# Side-chain swaps in an antibody Fv designed against ribosomal protein uS8

The target was bacterial uS8, an RNA-binding protein of the small ribosomal subunit. Its site consisted mostly of loops, with some helix and strand residues.

Target sequence: MENSIIDLVIRIKNGYMAKKEIIESPHSKYKEAILKKLMNLKFIESYSVKGKIKKNIIINLSYEEGNPAITDVKIFSKPGMRLYISYKNLKPVLSGFGYSVLSTSKGIMTDREAKKAKLGGELLFSFW

Starting Fv: VH: EVTLKESGPALVKPTQTLTLTCTFSGFSLSKSDVPAGWIRQPPGKALEWLANILSSIRKAYNPSLKNRLTISKDTSKNQVVLTMTNMDPVDTATYYCARHTESGALVWGQGTMVTVSS VL: DIQMTQSPSSLSASVGDRVTITCLASEDIPDNLAWYQQKPGKAPKLLIYAADKLESGVPSRFSGSGSGTDYTLTISSLQPEDFATYYCQQGYGARTTFGGGTKVEIK

A model of the two together, with the target as the first chain:
Amino acid sequence: MENSIIDLVIRIKNGYMAKKEIIESPHSKYKEAILKKLMNLKFIESYSVKGKIKKNIIINLSYEEGNPAITDVKIFSKPGMRLYISYKNLKPVLSGFGYSVLSTSKGIMTDREAKKAKLGGELLFSFW
Amino acid sequence: EVTLKESGPALVKPTQTLTLTCTFSGFSLSKSDVPAGWIRQPPGKALEWLANILSSIRKAYNPSLKNRLTISKDTSKNQVVLTMTNMDPVDTATYYCARHTESGALVWGQGTMVTVSS
Amino acid sequence: DIQMTQSPSSLSASVGDRVTITCLASEDIPDNLAWYQQKPGKAPKLLIYAADKLESGVPSRFSGSGSGTDYTLTISSLQPEDFATYYCQQGYGARTTFGGGTKVEIK
């Protein structure tokens, strides 16, 4: 896992803690794949890509009645300490209210998608 | 040891709103993200799940009862609250609160019997 | 919603019998299944979690098995205190679903 993914996840967590509406991160397709999953699960409002040569991702954070959509995040894989997990060992995050994000041979997946597909992979982070 | 205790009225008239409170002891809801829920059991019948809650924005309801149920956490009182509107005699049951373990299994309160009768 | 079909709905057995109860999920619930014992007038008590893990303080005559959609609770040698109603429960998603229950009665 790249340092840039850890940076993205930390920026999102810090953005919610500071009650920001918008945060930014340098662009990558890997980050975009992660943000798409978060958006589809309603953990961020939206994202967009700006720039031509040095692209940034603009991330709109989601609040409901003043409450952040993400309460906390736990990071598992770090540079030099990758964590691989079999689909059989995946457990629900907070009884299914949260999710884990994995990098699999078929792309970025949630724990539920990976378990249904019977695919293991690199366990990146959990959020809820 | 974490314990849960249900409280609320034993008797409710038809059409009234039922409010049930689950009080946690030995655990602080303000300091932890612990999912909780409500289940009911009519006399002699099977368990029926009603609602689960993690936070003010992370809730789930039994779809057949969704329009009648509201679940909330009051972390200042260490409580989880269920409100059920338009009560009917068929809603007569023992109502249980429960907390979720890491495996998704449940740890139950003792239950409280609610009778809906005129 | 994930439907849980539990069978049989009741059974009669003698002390010492081996008892088997099954639970079928309408879709894969990868080992996110619990079993409970309930005696009249009491709250359900957790026996098995994560399909095959024995809860602390539960006798070893209780065991769980299965995977995917098919799960089984086994009591290897039924004791007088085991006459009760048993429920399975899926904990895979934010919604909870129970089986219809199995009443185990003395023969």
């Amino acid at each position: 896992m790249e340092n840039s993914i850890i940076d993205l996840v930390i920026r999102i967590k810090n953005g919610y803690m500071a009650k920001k509406e918008i945060i930014e991160s340098p662009h990558s397709k890997y980050k975009e794949a992660i943000l798409k999953k978060l958006m589809n699960l309603k953990f961020i409002e939206s994202y967009s890509v700006k720039g031509k040569i040095k692209k940034n991702i603009i991330i709109n954070l989601s609040y409901e009645e003043g409450n952040p959509a993400i309460t906390d995040v736990k990071i598992f894989s770090k540079p030099g300490m990758r964590l691989y997990i079999s689909y059989k060992n995946l457990k629900p995050v907070l009884s299914g209210f949260g999710y884990s994000v994995l990098s699999t041979s078929k792309g970025i997946m949630t724990d539920r998608e990976a378990k249904k597909a019977k695919l293991g992979g690199e366990l990146l982070f959990s959020f809820w | 040891e974490v314990t849960l205790k249900e409280s609320g009225p034993a008797l409710v008239k038809p059409t009234q709103t039922l409010t049930l409170t689950c009080t946690f002891s030995g655990f602080s809801l303000s300091k932890s993200d612990v999912p909780a829920g409500w289940i009911r059991q009519p006399p002699g019948k099977a368990l029926e799940w009603l609602a689960n809650i993690l936070s003010s924005i992370r809730k789930a309801y039994n779809p057949s009862l969704k329009n009648r149920l509201t679940i909330s956490k009051d972390t200042s009182k260490n409580q989880v609250v269920l409100t059920m509107t338009n009560m009917d005699p068929v809603d007569t049951a023992t109502y249980y609160c429960a907390r979720h373990t890491e495996s998704g299994a449940l740890v139950w309160g003792q239950g409280t019997m609610v009778t809906v009768s005129s | 919603d994930i439907q849980m079909t539990q069978s049989p709905s009741s059974l009669s057995a003698s002390v010492g019998d081996r008892v088997t109860i099954t639970c079928l999920a309408s879709e894969d619930i990868p080992d996110n299944l619990a079993w409970y014992q309930q005696k009249p007038g009491k709250a359900p008590k957790l026996l098995i979690y994560a399909a095959d893990k024995l809860e602390s303080g539960v006798p070893s005559r209780f065991s769980g098995s299965g995977s995917g959609t098919d799960y089984t609770l086994t009591i290897s040698s039924l004791q007088p205190e085991d006459f009760a109603t048993y429920y399975c429960q899926q904990g895979y998603g934010a919604r909870t679903t129970f089986g219809g229950g199995t009443k185990v009665e003395i023969k």

Binder residues carry the prefix H: (heavy chain) or L: (light chain), target residues have none, and numbering is sequential along each chain. At the start, the heavy chain contacted L94, S95, F97, F43 and W128, along with the loop spanning E64 to A69. The light chain reached P92, F97 and K115.

Nothing was tested experimentally: all structures and effects on binding were computed. Each candidate was compared with the parent, the best design up to that point.

## 1. H:L54F

H:L54, in CDR-H2, lay against L94 and F97 and was swapped for phenylalanine. According to the model, this likely diminished binding, and the parent was retained. The candidate could not be placed reliably, so its contacts were unknown. The rigid ring may have fitted this hydrophobic patch less well than the smaller leucine.

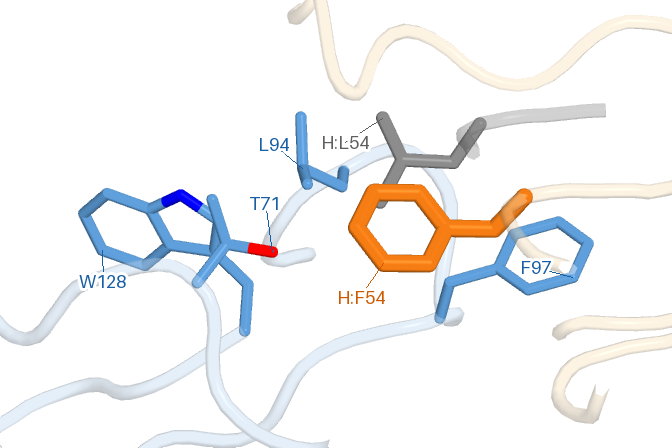
H:L54F beside T71, L94, F97 and W128, with the old side chain in gray, the new one in orange and target residues in blue. Throughout, dashed lines are the polar contacts of just the one model drawn; only those that persist from model to model count as bonds in the text.

## 2. H:R58F

H:R58, in CDR-H2, rested on F43 and F97 and hydrogen-bonded to the A69 backbone. When phenylalanine replaced it, binding was expected to weaken greatly, and the swap was dropped. No dependable structure of the complex emerged. Phenylalanine offers a packing surface but no side-chain hydrogen-bond donor, which may account for the loss.

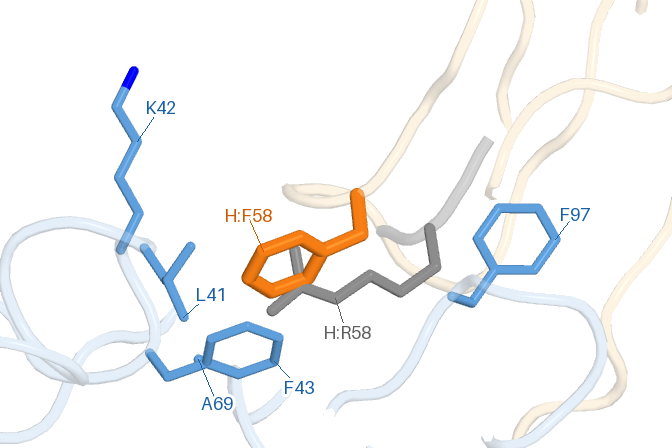
H:R58F with L41, K42, F43, A69 and F97.

## 3. L:G93D

L:G93, in CDR-L3, only grazed S95, G96 and R112 before becoming aspartate. The predicted consequence for complex formation was a gain, and this candidate became the parent. The aspartate made the same marginal contacts, so packing did not explain the result. Attraction between its negative charge and R112 was a plausible cause.

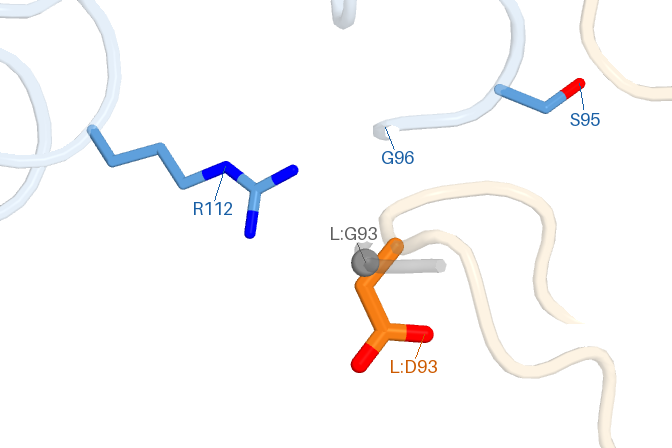
L:G93D near S95, G96 and R112.

## 4. L:N32A

L:N32, a CDR-L1 residue in contact with P92, was shortened to alanine. The model indicated that this likely had little effect on binding, so the parent stood. Alanine still met P92, suggesting that this contact did not need the amide.

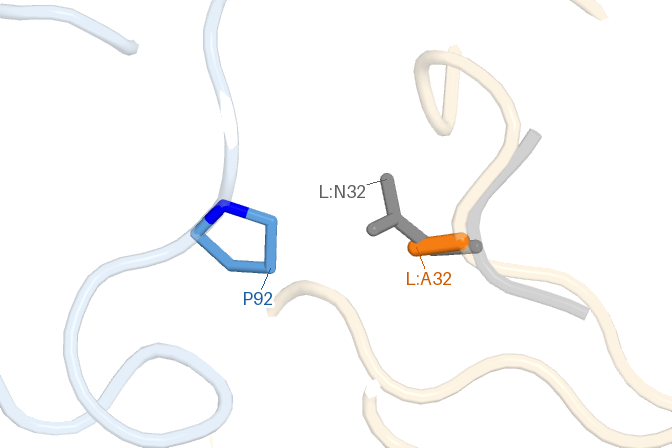
L:N32A next to P92.

## 5. H:I57G

H:I57, in CDR-H2, leaned on E64 and A69. With glycine in its place, binding was predicted to weaken sharply, and isoleucine was kept. The candidate's position on the target was uncertain. Removing the side chain probably cost packing and made CDR-H2 more flexible.

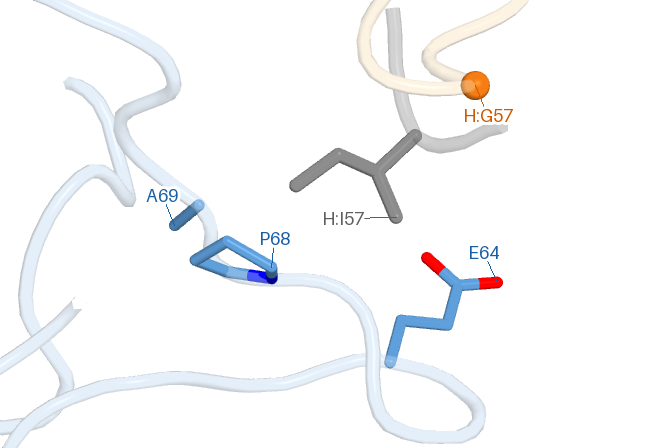
H:I57G with E64, P68 and A69, the variant superimposed on the parent's pose.

## 6. H:I57P

The same isoleucine, still against E64 and A69, was swapped for proline. The computed effect on complex formation was a gain, and the swap was carried forward. Proline sat against A69, while H:S56 gained a hydrogen bond to E65 and contact with N67, and H:R58 bonded to the L41 backbone. Proline restricts backbone rotation and may have held both neighbors in a suitable orientation.

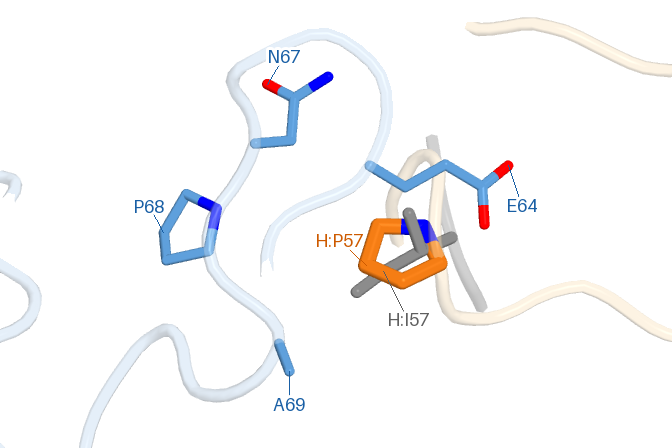
H:I57P beside E64, N67, P68 and A69.

## 7. H:R58I

H:R58 now hydrogen-bonded to the L41 and K42 backbone while lying on F43 and F97. By the model's account, swapping it for isoleucine likely diminished binding greatly, so arginine stayed. Isoleucine touched F97 and W128 but made neither hydrogen bond. H:P35 gained contact with S95, whereas H:S56 lost E65 and N67, and H:D33 lost its packing against W128. A short, nonpolar side chain apparently could not replace arginine's reach and polar tip.

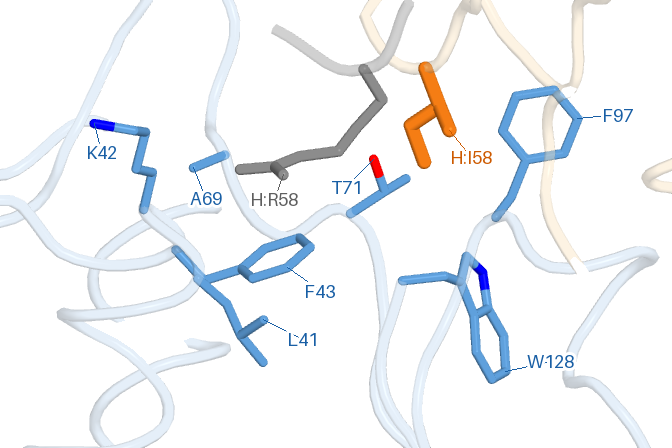
H:R58I among L41, K42, F43, F97 and W128.

## 8. L:P30S

L:P30, in CDR-L1, was in contact with K115. When serine was substituted, binding was expected to strengthen, and the candidate became the parent. Serine hydrogen-bonded to K115, although the bond between H:S56 and E65 disappeared. A small polar residue probably suited the charged lysine better than a nonpolar ring did.

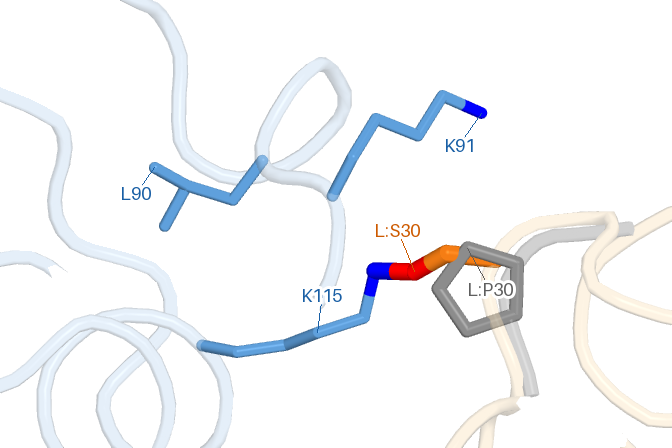
L:P30S near L90, K91 and K115.

## 9. L:N32A

L:N32, still against P92, was again swapped for alanine, now in a parent carrying H:P57 and L:S30. The predicted result was a gain in complex formation, and alanine was adopted. It only brushed P92, but neighboring L:D31 formed a salt bridge with K91. The smaller residue may have let CDR-L1 settle into that pairing. Since the same swap was neutral in candidate 4, its benefit seemed to depend on context, perhaps on nearby L:S30.

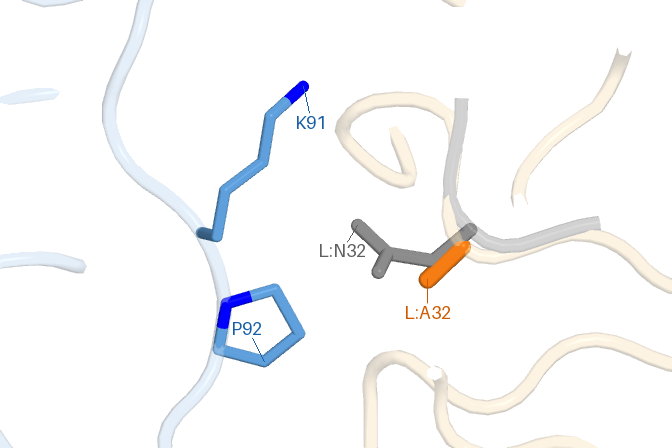
L:N32A with K91 and P92.

## 10. H:P57G

H:P57, by then nestled against E64, N67 and A69, was changed to glycine. From what the model showed, this likely caused a large drop in binding, and proline was retained. Glycine scarcely reached N67. H:D33 shifted from T71 to L94, H:L54 left W128, and H:S56 lost its bond to the E64 backbone. New hydrogen bonds from H:S56 to N67 and H:R58 to F97 did not appear to compensate. As in candidate 5, glycine probably provided too little packing and too much freedom.

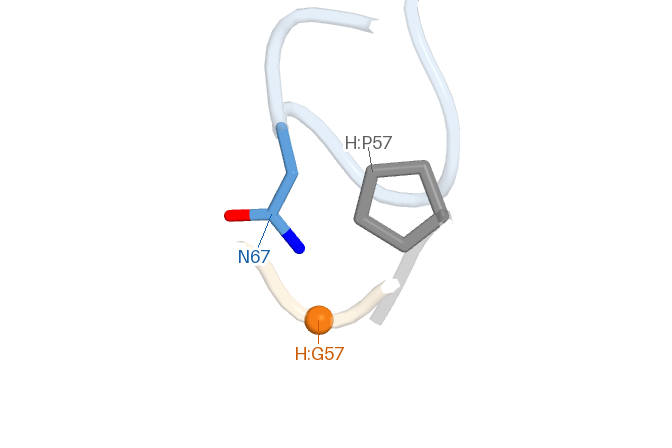
H:P57G near N67, the parent superimposed on the variant's pose.

## 11. H:I53Y

H:I53, in CDR-H2, made only glancing contact with F97. Once it was swapped for tyrosine, binding was predicted to weaken, and the parent was kept. Tyrosine engaged F97 no better. L:Y92 gained contact with R112, but H:L54 lost W128 and H:P57 lost N67, suggesting that the larger ring disturbed CDR-H2.

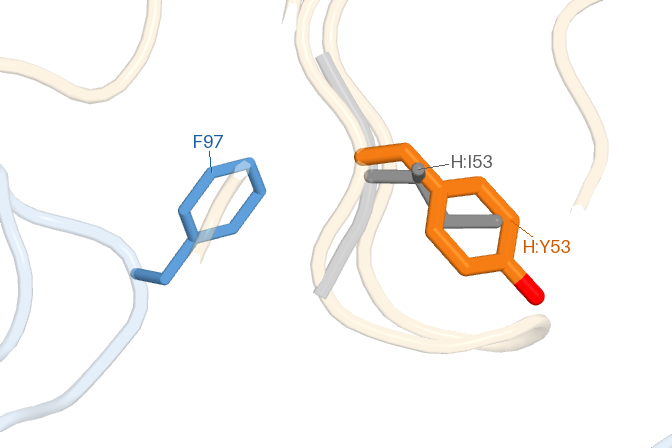
H:I53Y beside F97.

## 12. L:Y92H

L:Y92, in CDR-L3, rested against P92 and was replaced by histidine. The modelled consequence for complex formation was a loss, so tyrosine remained. Histidine still met P92, and the contacts left the result unexplained. Its smaller, more polar ring may have been a poorer partner for proline.

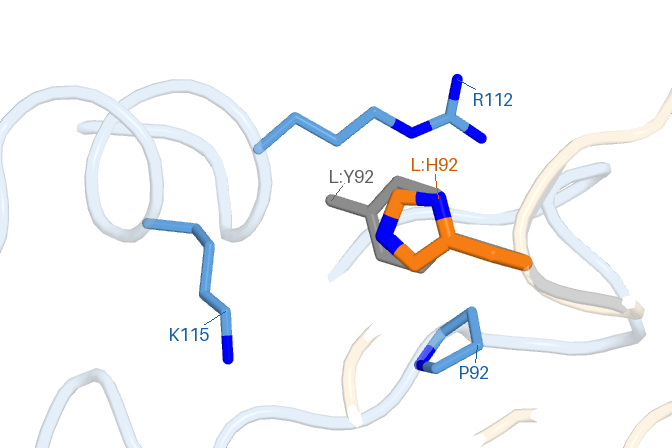
L:Y92H with P92, R112 and K115.

## 13. L:A94Y

L:A94, in CDR-L3, touched F97 and shared a backbone-to-backbone hydrogen bond with S95. The model suggested that a swap to tyrosine likely reduced binding, and it was not adopted. Both interactions survived and contact with G96 was added, so no missing contact accounted for the decline. The ring may have crowded a spot where the two backbones ran close together.

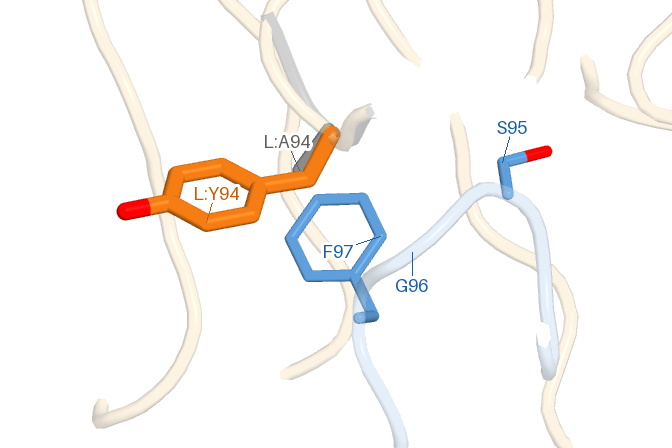
L:A94Y alongside S95, G96 and F97.

## 14. L:Y92L

L:Y92, the partner of P92, was next swapped for leucine. With this change applied, binding was expected to weaken markedly, and the parent stood. Leucine kept the P92 contact, and its backbone hydrogen-bonded to G96 and R112. However, the salt bridges from L:D28 to K115 and from L:D93 to R112 were lost. Tyrosine may therefore have helped position the light-chain loops for those pairings.

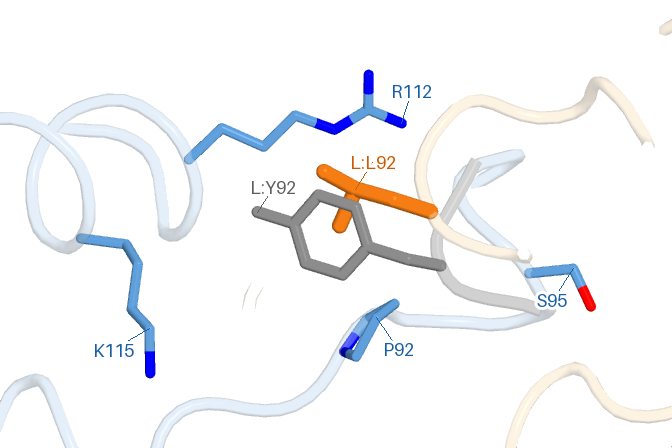
L:Y92L near P92, S95, R112 and K115.

## 15. H:R58Y

H:R58, bonded to the L41 and K42 backbone and lying across F43 and F97, was changed to tyrosine. The predicted outcome for complex formation was a large loss, and arginine was retained. Tyrosine contacted F43, F97 and W128 and bonded to the A69 backbone instead. H:S56 lost its hydrogen bonds to E64 and N67, and H:P57 parted from N67. Even a hydroxyl-bearing ring seemed unable to mimic a flexible arginine donating to several backbone carbonyls.

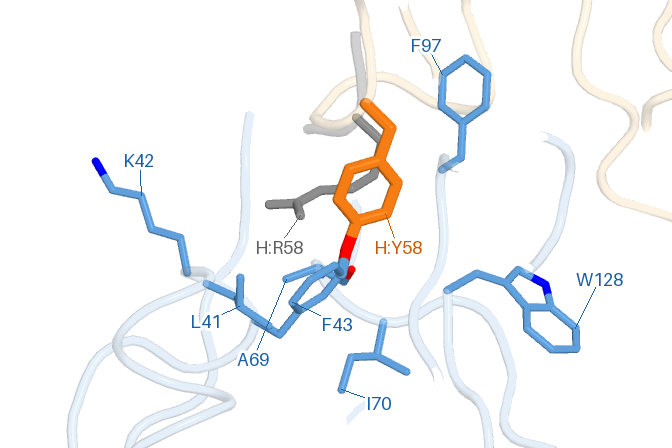
H:R58Y among L41, K42, F43, A69, F97 and W128.

## 16. L:D93T

L:D93, which formed a salt bridge with R112 in this parent, was swapped for threonine. Judging from the model, this likely diminished binding, so aspartate stayed. Threonine only skimmed S95, G96 and R112. As it is similar in size but neutral, the result pointed to charge as the useful property.

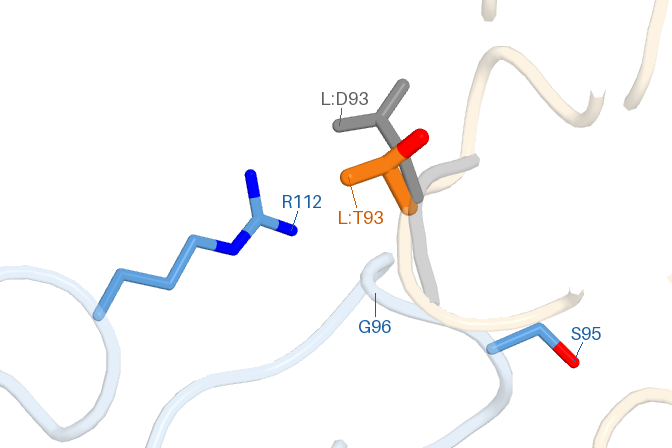
L:D93T beside S95, G96 and R112.

## 17. L:D93W

L:D93, still paired with R112, was changed to tryptophan. When this swap was applied, binding was predicted to weaken greatly, and the parent was kept. Tryptophan lay against R112 with no salt bridge, while L:D31 lost its bridge to K91 and H:P57 lost N67. H:A60 gained contact with F97, and L:Y92 with K91 and G96. The bulky ring probably shifted the interface, trading charge pairs for less useful contacts.

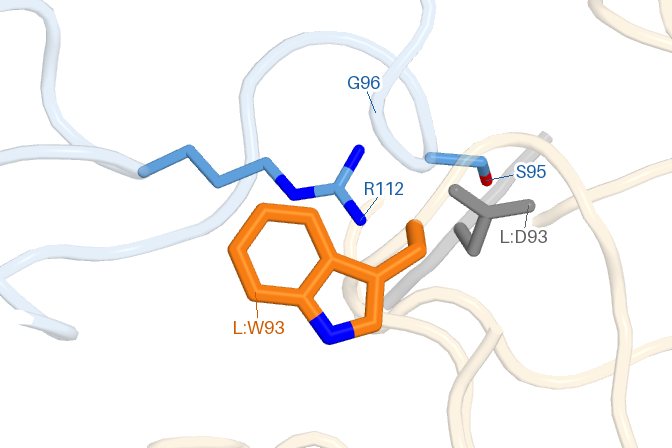
L:D93W with S95, G96 and R112.

## The final design and what the target favors

The best design was candidate 9, which carried H:I57P, L:P30S, L:N32A and L:G93D. Its predicted binding was far better than that of the starting Fv, and its interface was modelled with confidence.

Final Fv: VH: EVTLKESGPALVKPTQTLTLTCTFSGFSLSKSDVPAGWIRQPPGKALEWLANILSSPRKAYNPSLKNRLTISKDTSKNQVVLTMTNMDPVDTATYYCARHTESGALVWGQGTMVTVSS VL: DIQMTQSPSSLSASVGDRVTITCLASEDISDALAWYQQKPGKAPKLLIYAADKLESGVPSRFSGSGSGTDYTLTISSLQPEDFATYYCQQGYDARTTFGGGTKVEIK

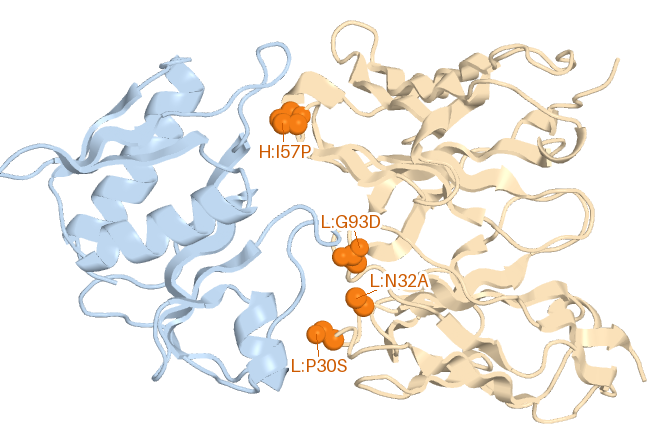
The final complex, with the target in pale blue, the binder in pale orange and the side chains that differ from the start as orange spheres.

The predictions favored modest-sized side chains around the hydrophobic center of the site. H:P35 and H:L54 covered L94 and F97, with H:N52 and L:A94 also meeting F97. Aromatic replacements for H:I53, H:L54 and L:A94 were all disfavored. H:H100 and H:D33 hydrogen-bonded to S95 and W128, respectively, although neither was varied and H:D33 sat near the like-charged D72.

In CDR-H2, the model preferred H:R58, which combined packing against F43 and F97 with hydrogen bonds to the L41 and K42 backbone. Phenylalanine, isoleucine and tyrosine each brought large predicted losses. Beside it, the rigid H:P57 best suited the loop from E64 to A69, and glycine was the residue to avoid.

In the light chain, the predictions favored acidic or small polar partners for the target's basic residues: L:D93 for R112, L:D31 for K91, and L:D28 and L:S30 for K115. Against P92, L:Y92 was preferred to histidine or leucine, while the small L:A32 helped only in the later background. Across the site, swaps that added contacts at the expense of these salt bridges or the hydrogen bonds of H:R58 were predicted to bind less well.